Mutating a minibinder against a cupin type-2 domain-containing protein

The target was a cupin type-2 domain-containing protein from Verticillium longisporum.

Target sequence: MPLRGPVSVTAYKKSTAEIVQIGPMTGYIYEDGSHTDTRVGCATLEIPPGVKGPPMHWHRFHDELFFIVKGTVRFSTPEGDTDLQAGELMVVPPRAVHTFSNPSETEGAEFYMTATPGYYIDYFRMLGKITADRAKLTTAETEHLMALFGTYPPEVESEP

Starting binder sequence: MTKKEQKRARLEEIKRYAPKAKELAKKSPGFKEMLDLFVERFGLYIGKDDKEILEELKKLFKD

Structure prediction before any mutation:
């Protein structure tokens, strides 16, 4: 199939990156798919000391790669916890139940993540907009947003 | 499963959630704004190689 979209390189710098605040965590959106014909998106997320990420969840349709940039990020699955340091990477394929947290009470952490395909980056924007607009979403509304992005709690079983 | 079949499966799953999502959007301006963003941005992905799927997605959330 012919490629669509630009054939030029694009540079991103943290100083001018789009910032999304998701509760106590700060996200920096670099590529949302607009320069990759929707094939990949990427962002970083800063996790303050002691902050826990989302509840455990899984994705039906996309892969995520998490490369640790700073500090320690704890990845939790039903099988247990794995702590990764700067320079280490976690691969989360579709249907893998996971979450993350910063286990350090004193040091910040940061990961770089990619999502393939890149539409999941827009979920970060939605979370940031909810926080910025002070919107109060019920648990049910939040679960519906998650489902629109193919993201489910462990209680929802994947279909064949 | 081919990429086209995977995109079709994704659309069929969204169809199951669309009625409730539209109901919530009527009652919550914040949810409505996010639903509109979803339709626009995800549409670029899901309909990239299949305009029929894109039109189905757009019709699904039309008022």
């Amino acid at each position: 199939m012919p490629l669509r979209g630009p054939v030029s390189v694009t540079a991103y710098k943290k100083s001018t990156a789009e910032i999304v605040q998701i509760g106590p965590m700060t996200g920096y959106i670099y590529e949302d798919g607009s320069h990759t014909d929707t094939r990949v998106g990427c962002a970083t997320l800063e996790i303050p000391p002691g902050v826990k990420g989302p509840p455990m969840h899984w994705h039906r349709f996309h892969d995520e790669l998490f490369f640790i940039v700073k500090g320690t990020v704890r990845f939790s699955t039903p099988e247990g916890d794995t702590d990764l340091q700067a320079g280490e990477l976690m691969v989360v394929p579709p249907r893998a139940v996971h979450t993350f947290s910063n286990p350090s009470e004193t040091e910040g952490a940061e990961f770089y993540m990619t999502a393939t395909p890149g539409y999941y980056i827009d979920y970060f924007r939605m979370l940031g907009k909810i926080t910025a607009d002070r919107a109060k979403l019920t648990t049910a509304e939040t679960e519906h947003l998650m489902a629109l992005f193919g993201t489910y709690p462990p209680e929802v079983e994947s279909e064949p | 499963m081919t990429k086209k079949e995977q995109k079709r499966a994704r659309l069929e799953e969204i169809k199951r959630y669309a009625p409730k999502a539209k109901e919530l959007a009527k009652k919550s301006p914040g949810f409505k704004e996010m639903l509109d963003l979803f339709v626009e941005r995800f549409g670029l992905y899901i309909g990239k190689d299949d305009k029929e799927i894109l039109e189905e997605l757009k019709k699904l959330f039309k008022d």

All structures and binding effects here are model predictions, and experiments might show something different.

With L37F, the binder was predicted to bind the target far better. L37, in the binder's second helix, had only grazed target M126, whereas the phenylalanine lay against target R125, M126 and K129. The broad ring probably suited the methionine and the greasy stems of the two basic side chains, outweighing losses such as the salt bridge from binder E33 to target K129. This mutant became the template.

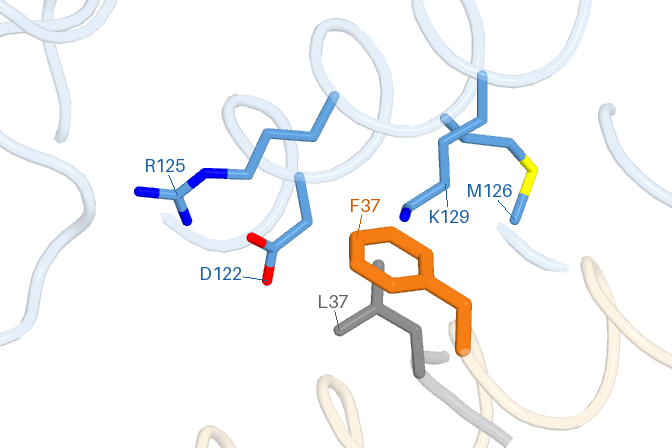
L37F beside target D122, R125, M126 and K129, with the old side chain in gray, the new one in orange and target residues in blue. Throughout, dashed lines are the polar contacts of just the one model drawn; the text goes by what most predictions agree on, which may be fewer bonds.

Predicted engagement of the target by the Q6F+D49E mutant stayed about the same. In the first helix, F6 reached target F61, P117 and Y119, where glutamine had only brushed P117. In a binder loop, however, E49 came close to the like charge of target D37. The effects may have cancelled, or both may have been small. The template was kept.

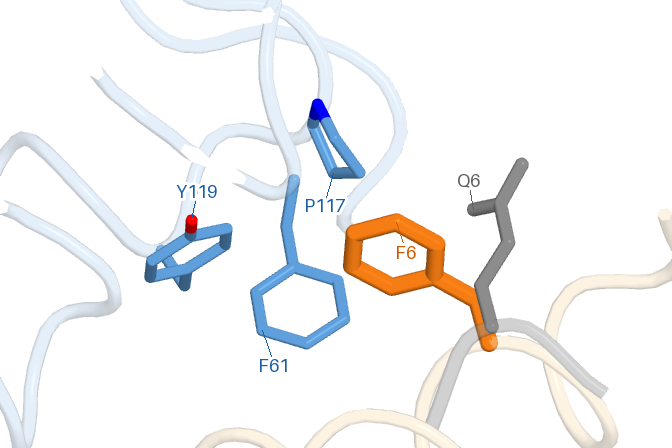
Q6F near target F61, P117 and Y119.

The predicted consequence of A21F+F31Y was weaker binding. F21, in the first helix, met target H144 and L148, where alanine had scarcely reached H144. Y31, in the second helix, kept the phenylalanine's contacts with target E141, H144 and L145. The contacts did not explain the decline, though a bulky ring at 21 or a hydroxyl at 31 may have fitted poorly.

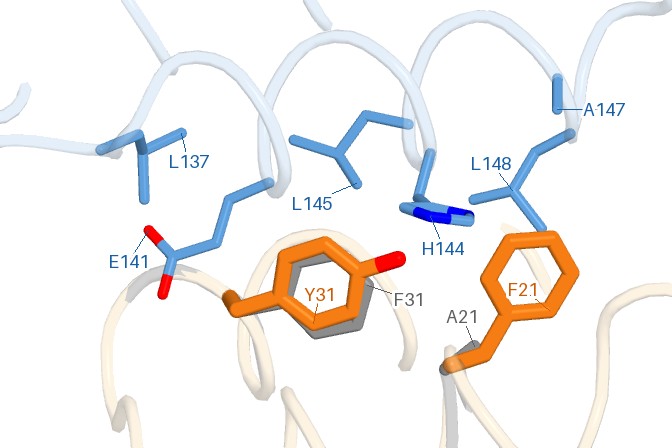
A21F+F31Y among target E141, H144, L145 and L148.

When E13D was made, the binder was expected to bind less well. In the first helix, aspartate preserved the salt bridge to target R60, the hydrogen bond to target Y152 and the contact with target F61, but no longer rested against R60. Glutamate's extra methylene apparently gave a better fit, even though the charge was identical.

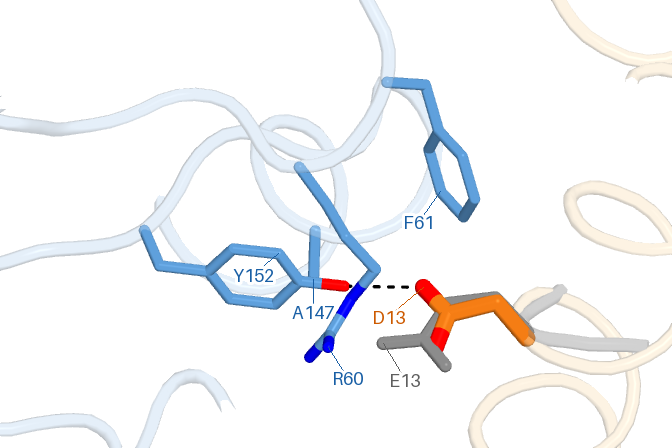
E13D with target R60, F61 and Y152.

Modelled engagement by the F31H+Y45K mutant fell sharply, and the binder could not be placed with confidence. In the template's second helix, F31 had sat against target E141, H144 and L145, and Y45 against target T38 and Y119. Putting a more polar ring and a charged chain in their places plausibly weakened both patches, but the blame could not be divided.

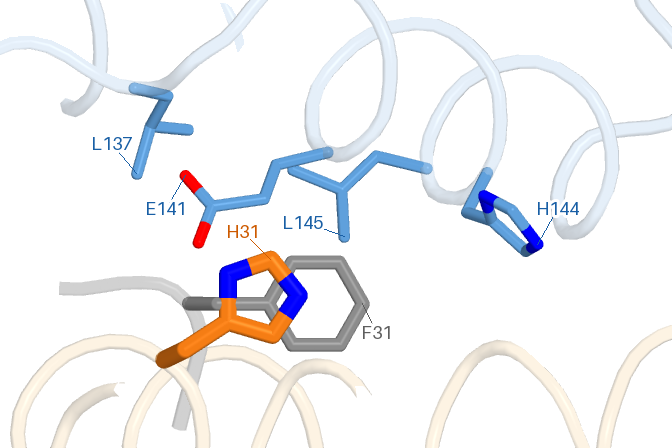
F31H, with the mutant laid onto the earlier design's pose, near target E141, H144 and L145.

The computed consequence of L24E+F38P was much weaker binding, with no reliable pose. Binder L24 had touched target E141 and H144, so a glutamate there risked repulsion from E141. Binder F38 had covered target L148 and F149, and proline both removed that ring and threatened to kink the second helix. Either mutation might have been enough.

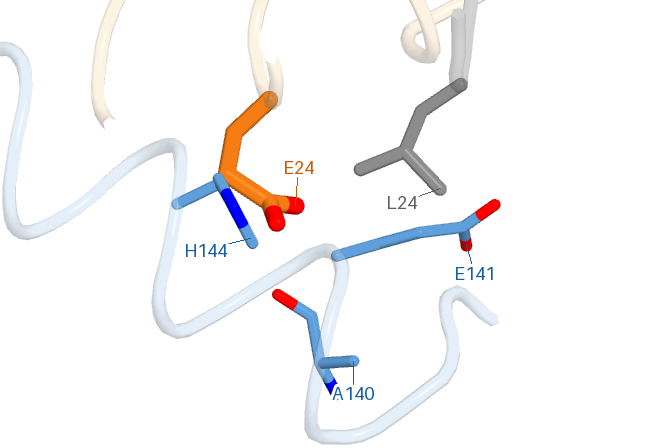
L24E, with the mutant superimposed on the earlier design's pose, near target A140, E141 and H144.

With R10L+Y45L, the binder was predicted to bind far worse. L10, in the first helix, still touched target F61 and Y119, but could not make the arginine's hydrogen bond to the backbone of target L148. L45 kept the tyrosine's neighbours, target T38 and Y119. The lost bond and the smaller side chains were both possible causes.

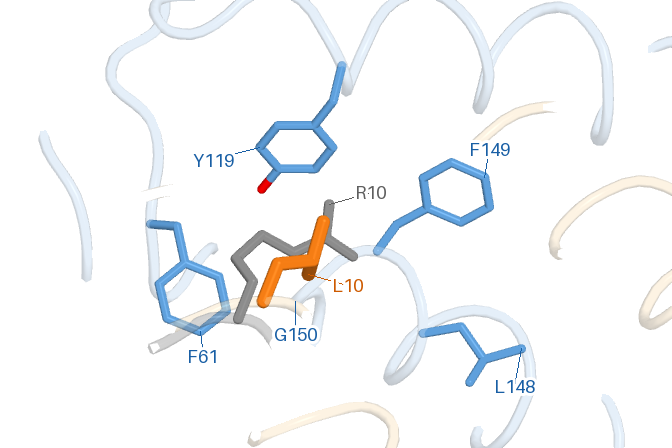
R10L beside target F61, Y119 and L148.

Predicted engagement by the L24F+L35S mutant dropped steeply, and the binder shifted on the target. F24 touched target E141 but lost H144, while S35 gave up the leucine's light contacts with target L145 and L148. The hydrogen bond from binder S28 to target E141 also disappeared. Adding bulk to one helix while removing a hydrophobic side chain from the other may have upset how the pair sat.

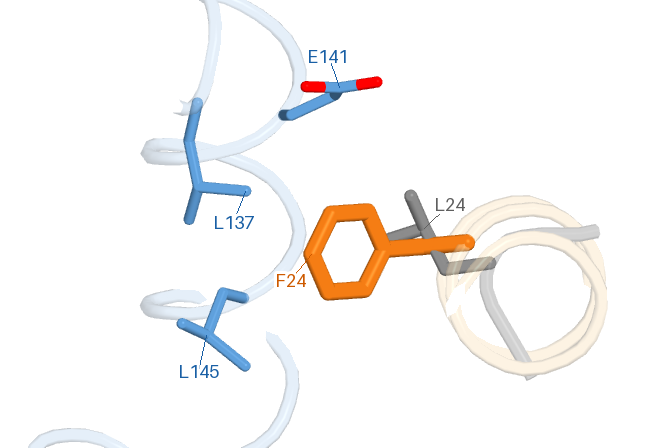
L24F, with the old binder laid onto the new pose, near target L137, E141 and L145.

The modelled consequence of A21I+G30L was much stronger binding. I21 rested against target H144 and L148, extending the alanine's faint contact. L30, in the second helix, reached target D133 and L137, where glycine had hardly met L137, and binder L35 settled against target L148. Both mutations probably filled spare room with nonpolar surface, and leucine also favors a helix more than glycine does, but neither was tested alone. This mutant, which retained L37F, became the template.

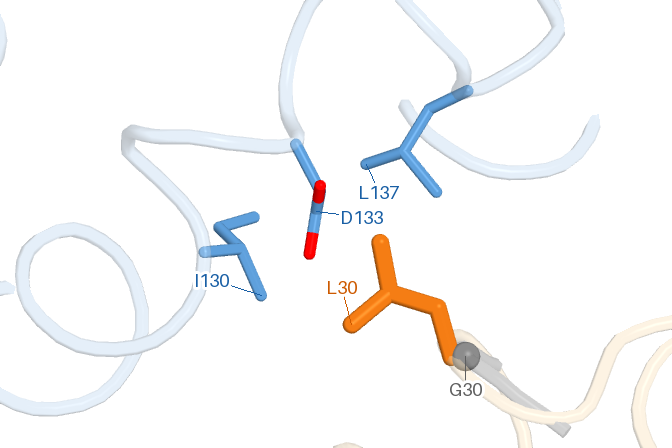
G30L next to target I130, D133 and L137.

When F31G+F37R was made, the binder was expected to bind far worse. Neither new residue held a steady contact with the target. Glycine vacated the site by target E141, H144 and L145, and arginine abandoned the one formed by target D122, R125, M126 and K129, where the basic residues may have repelled it. Binder Y17 and L24 also lost touch with target H144, suggesting that the damage spread to the first helix.

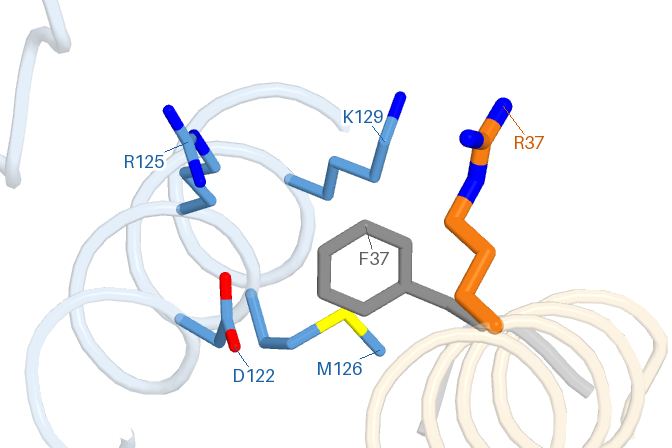
F37R near target D122, R125, M126 and K129.

Computed engagement by the L24F mutant waned. Made alone on this template, the mutation kept the leucine's contacts with target E141 and H144 and added target A140. The contacts offered no clear reason for the loss, but a rigid ring may have fitted this edge of the target helix less comfortably than leucine.

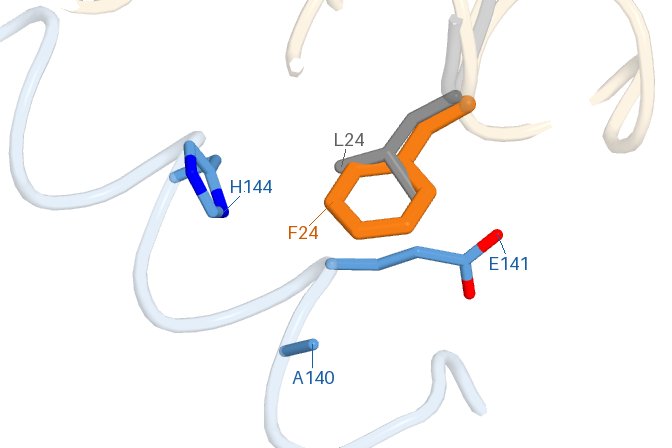
L24F alongside target A140, E141 and H144.

The predicted consequence of E13W was weakened binding. Tryptophan stayed against target R60, F61 and Y152 and extended to target E159 and P160, but forfeited the salt bridge to R60 and the hydrogen bond to Y152. Together with E13D, this suggested that the site needed both the charge and the length of glutamate, and that extra surface was no substitute.

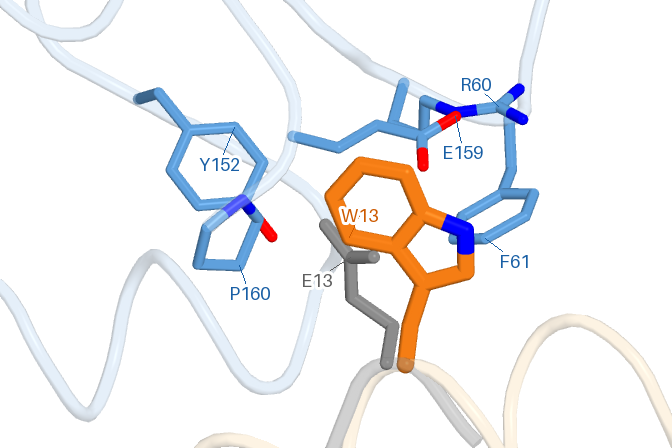
E13W with target R60, F61, Y152, E159 and P160.

With K20Q, the binder was modelled to bind about equally well. Lysine and glutamine both leaned against target H144 from the first helix. The lysine had no salt bridge with the target to lose, so its charge probably mattered little. The template kept K20.

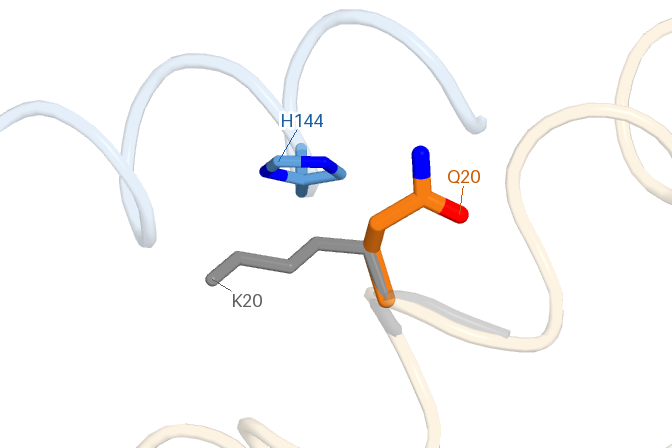
K20Q beside target H144.

Predicted engagement by the I21P mutant fell greatly. Proline lost the isoleucine's contact with target L148 and only skimmed target H144. Binder Y17 and K20 also left H144, and binder L35 left target L148. Lacking a backbone amide hydrogen, proline probably distorted the first helix and displaced its neighbours.

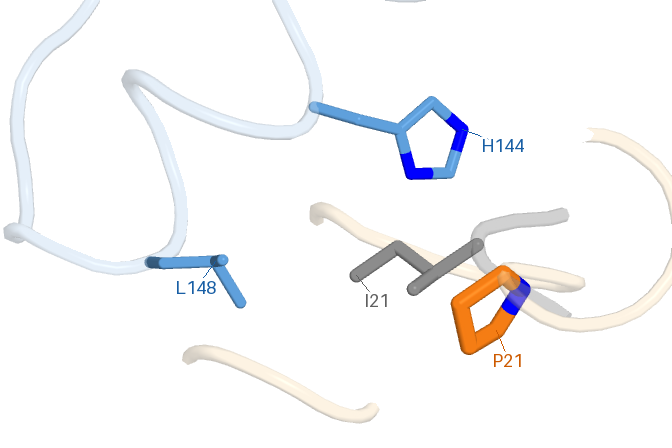
I21P near target H144 and L148.

The expected consequence of R10Y was weaker binding. Tyrosine kept the contacts with target F61 and Y119 and the hydrogen bond to the backbone of target L148, and added target F149. Elsewhere, binder I14 lost target L148, and binder D49 approached the like charge of target D37. Keeping the hydrogen bond was not sufficient, so arginine's flexible reach or charge may also have mattered.

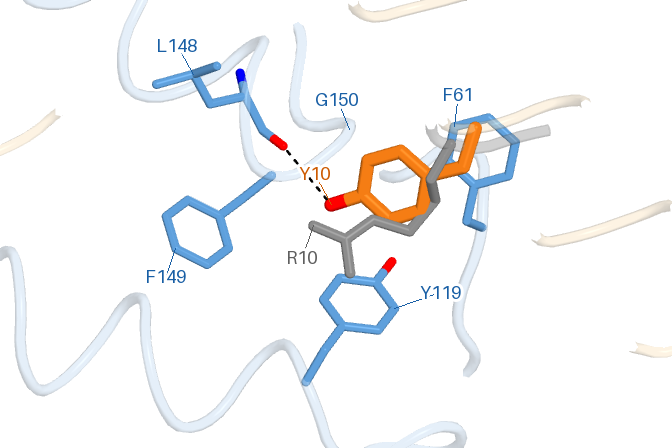
R10Y among target F61, Y119, L148 and F149.

When I21K+F38M was made, the binder was predicted to bind far worse, and its placement became uncertain. Binder I21 and F38 had shared target L148, with I21 also meeting target H144 and F38 meeting target F149. Bringing a charge to this largely hydrophobic patch and exchanging a ring for a flexible chain could each have been costly.

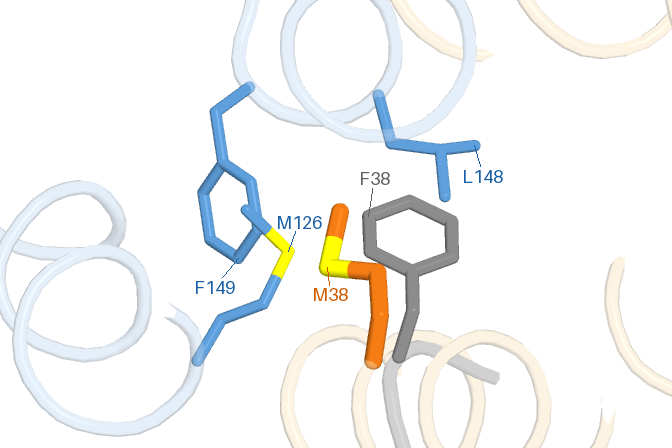
F38M near target M126, L148 and F149.

Modelled engagement by the F37E+Y45F mutant declined. E37 formed a salt bridge with target K129 but gave up the ring's contacts with target D122, R125 and M126. F45 stayed by target T38 and traded target Y119 for target D32. An exposed ion pair probably repaid little of the lost nonpolar contact, although the missing hydroxyl at 45 may also have contributed.

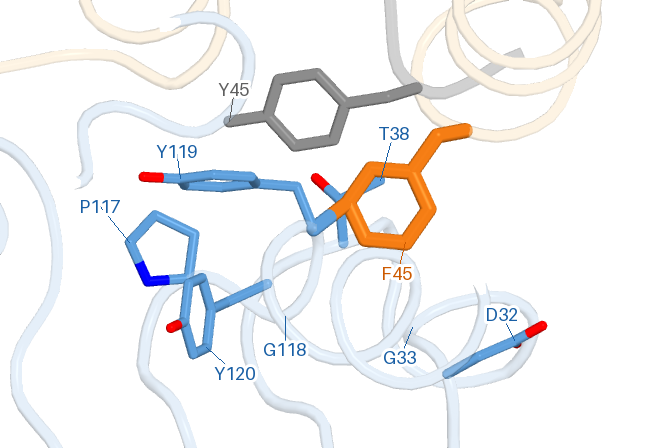
Y45F near target D32, T38 and Y119.

The computed consequence of S28Y was much weaker binding. S28, in the loop between the binder's helices, had hydrogen bonded to target E141, whereas tyrosine made no lasting contact with the target. Its hydroxyl presumably sat too far from the backbone to take the serine's place, and the ring may have disturbed the turn.

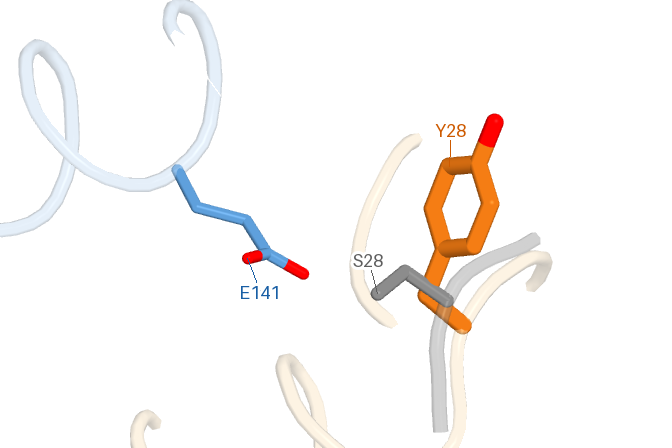
S28Y near target E141.

The best design overall carried A21I+G30L+L37F. It was predicted to bind far better than the starting binder, with a confidently modelled interface.

Final binder sequence: MTKKEQKRARLEEIKRYAPKIKELAKKSPLFKEMLDFFVERFGLYIGKDDKEILEELKKLFKD

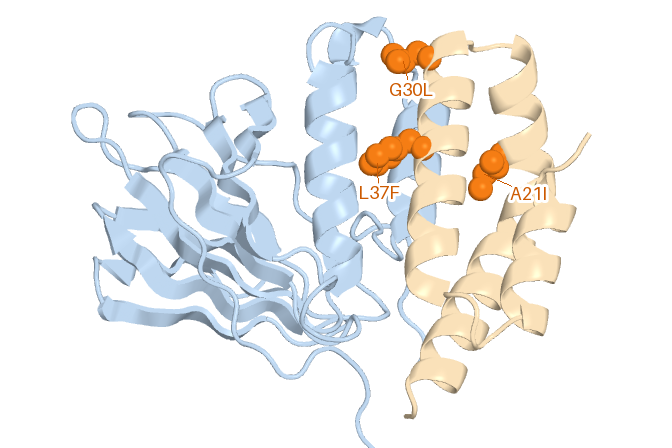
The whole final complex, with the target in pale blue, the binder in pale orange and the side chains that differ from the start as orange spheres.

The predictions favored a binder that covered the target's helices with well-fitted hydrophobic side chains. Phenylalanine at binder position 37 lay over target R125, M126 and K129, and was the only gain traced to a single mutation. Aliphatic residues at binder positions 21 and 30, introduced together, reached target H144 and L148, and target D133 and L137, respectively. Binder L24, F31, L35, F38 and Y45 also appeared worth keeping, though among these only L24 was mutated alone. Binder M34 and R41 contacted the target too, but went untested.

Around that core, the predictions favored polar side chains of the right length: binder R10 for the backbone of target L148, binder E13 for target R60 and Y152, and binder S28 for target E141. Binder position 20 tolerated glutamine. They disfavored mutants that put proline in the helices, replaced hydrophobic contacts with charges, or introduced aromatic rings at binder positions 10, 13, 24 or 28, even when those rings touched more of the target.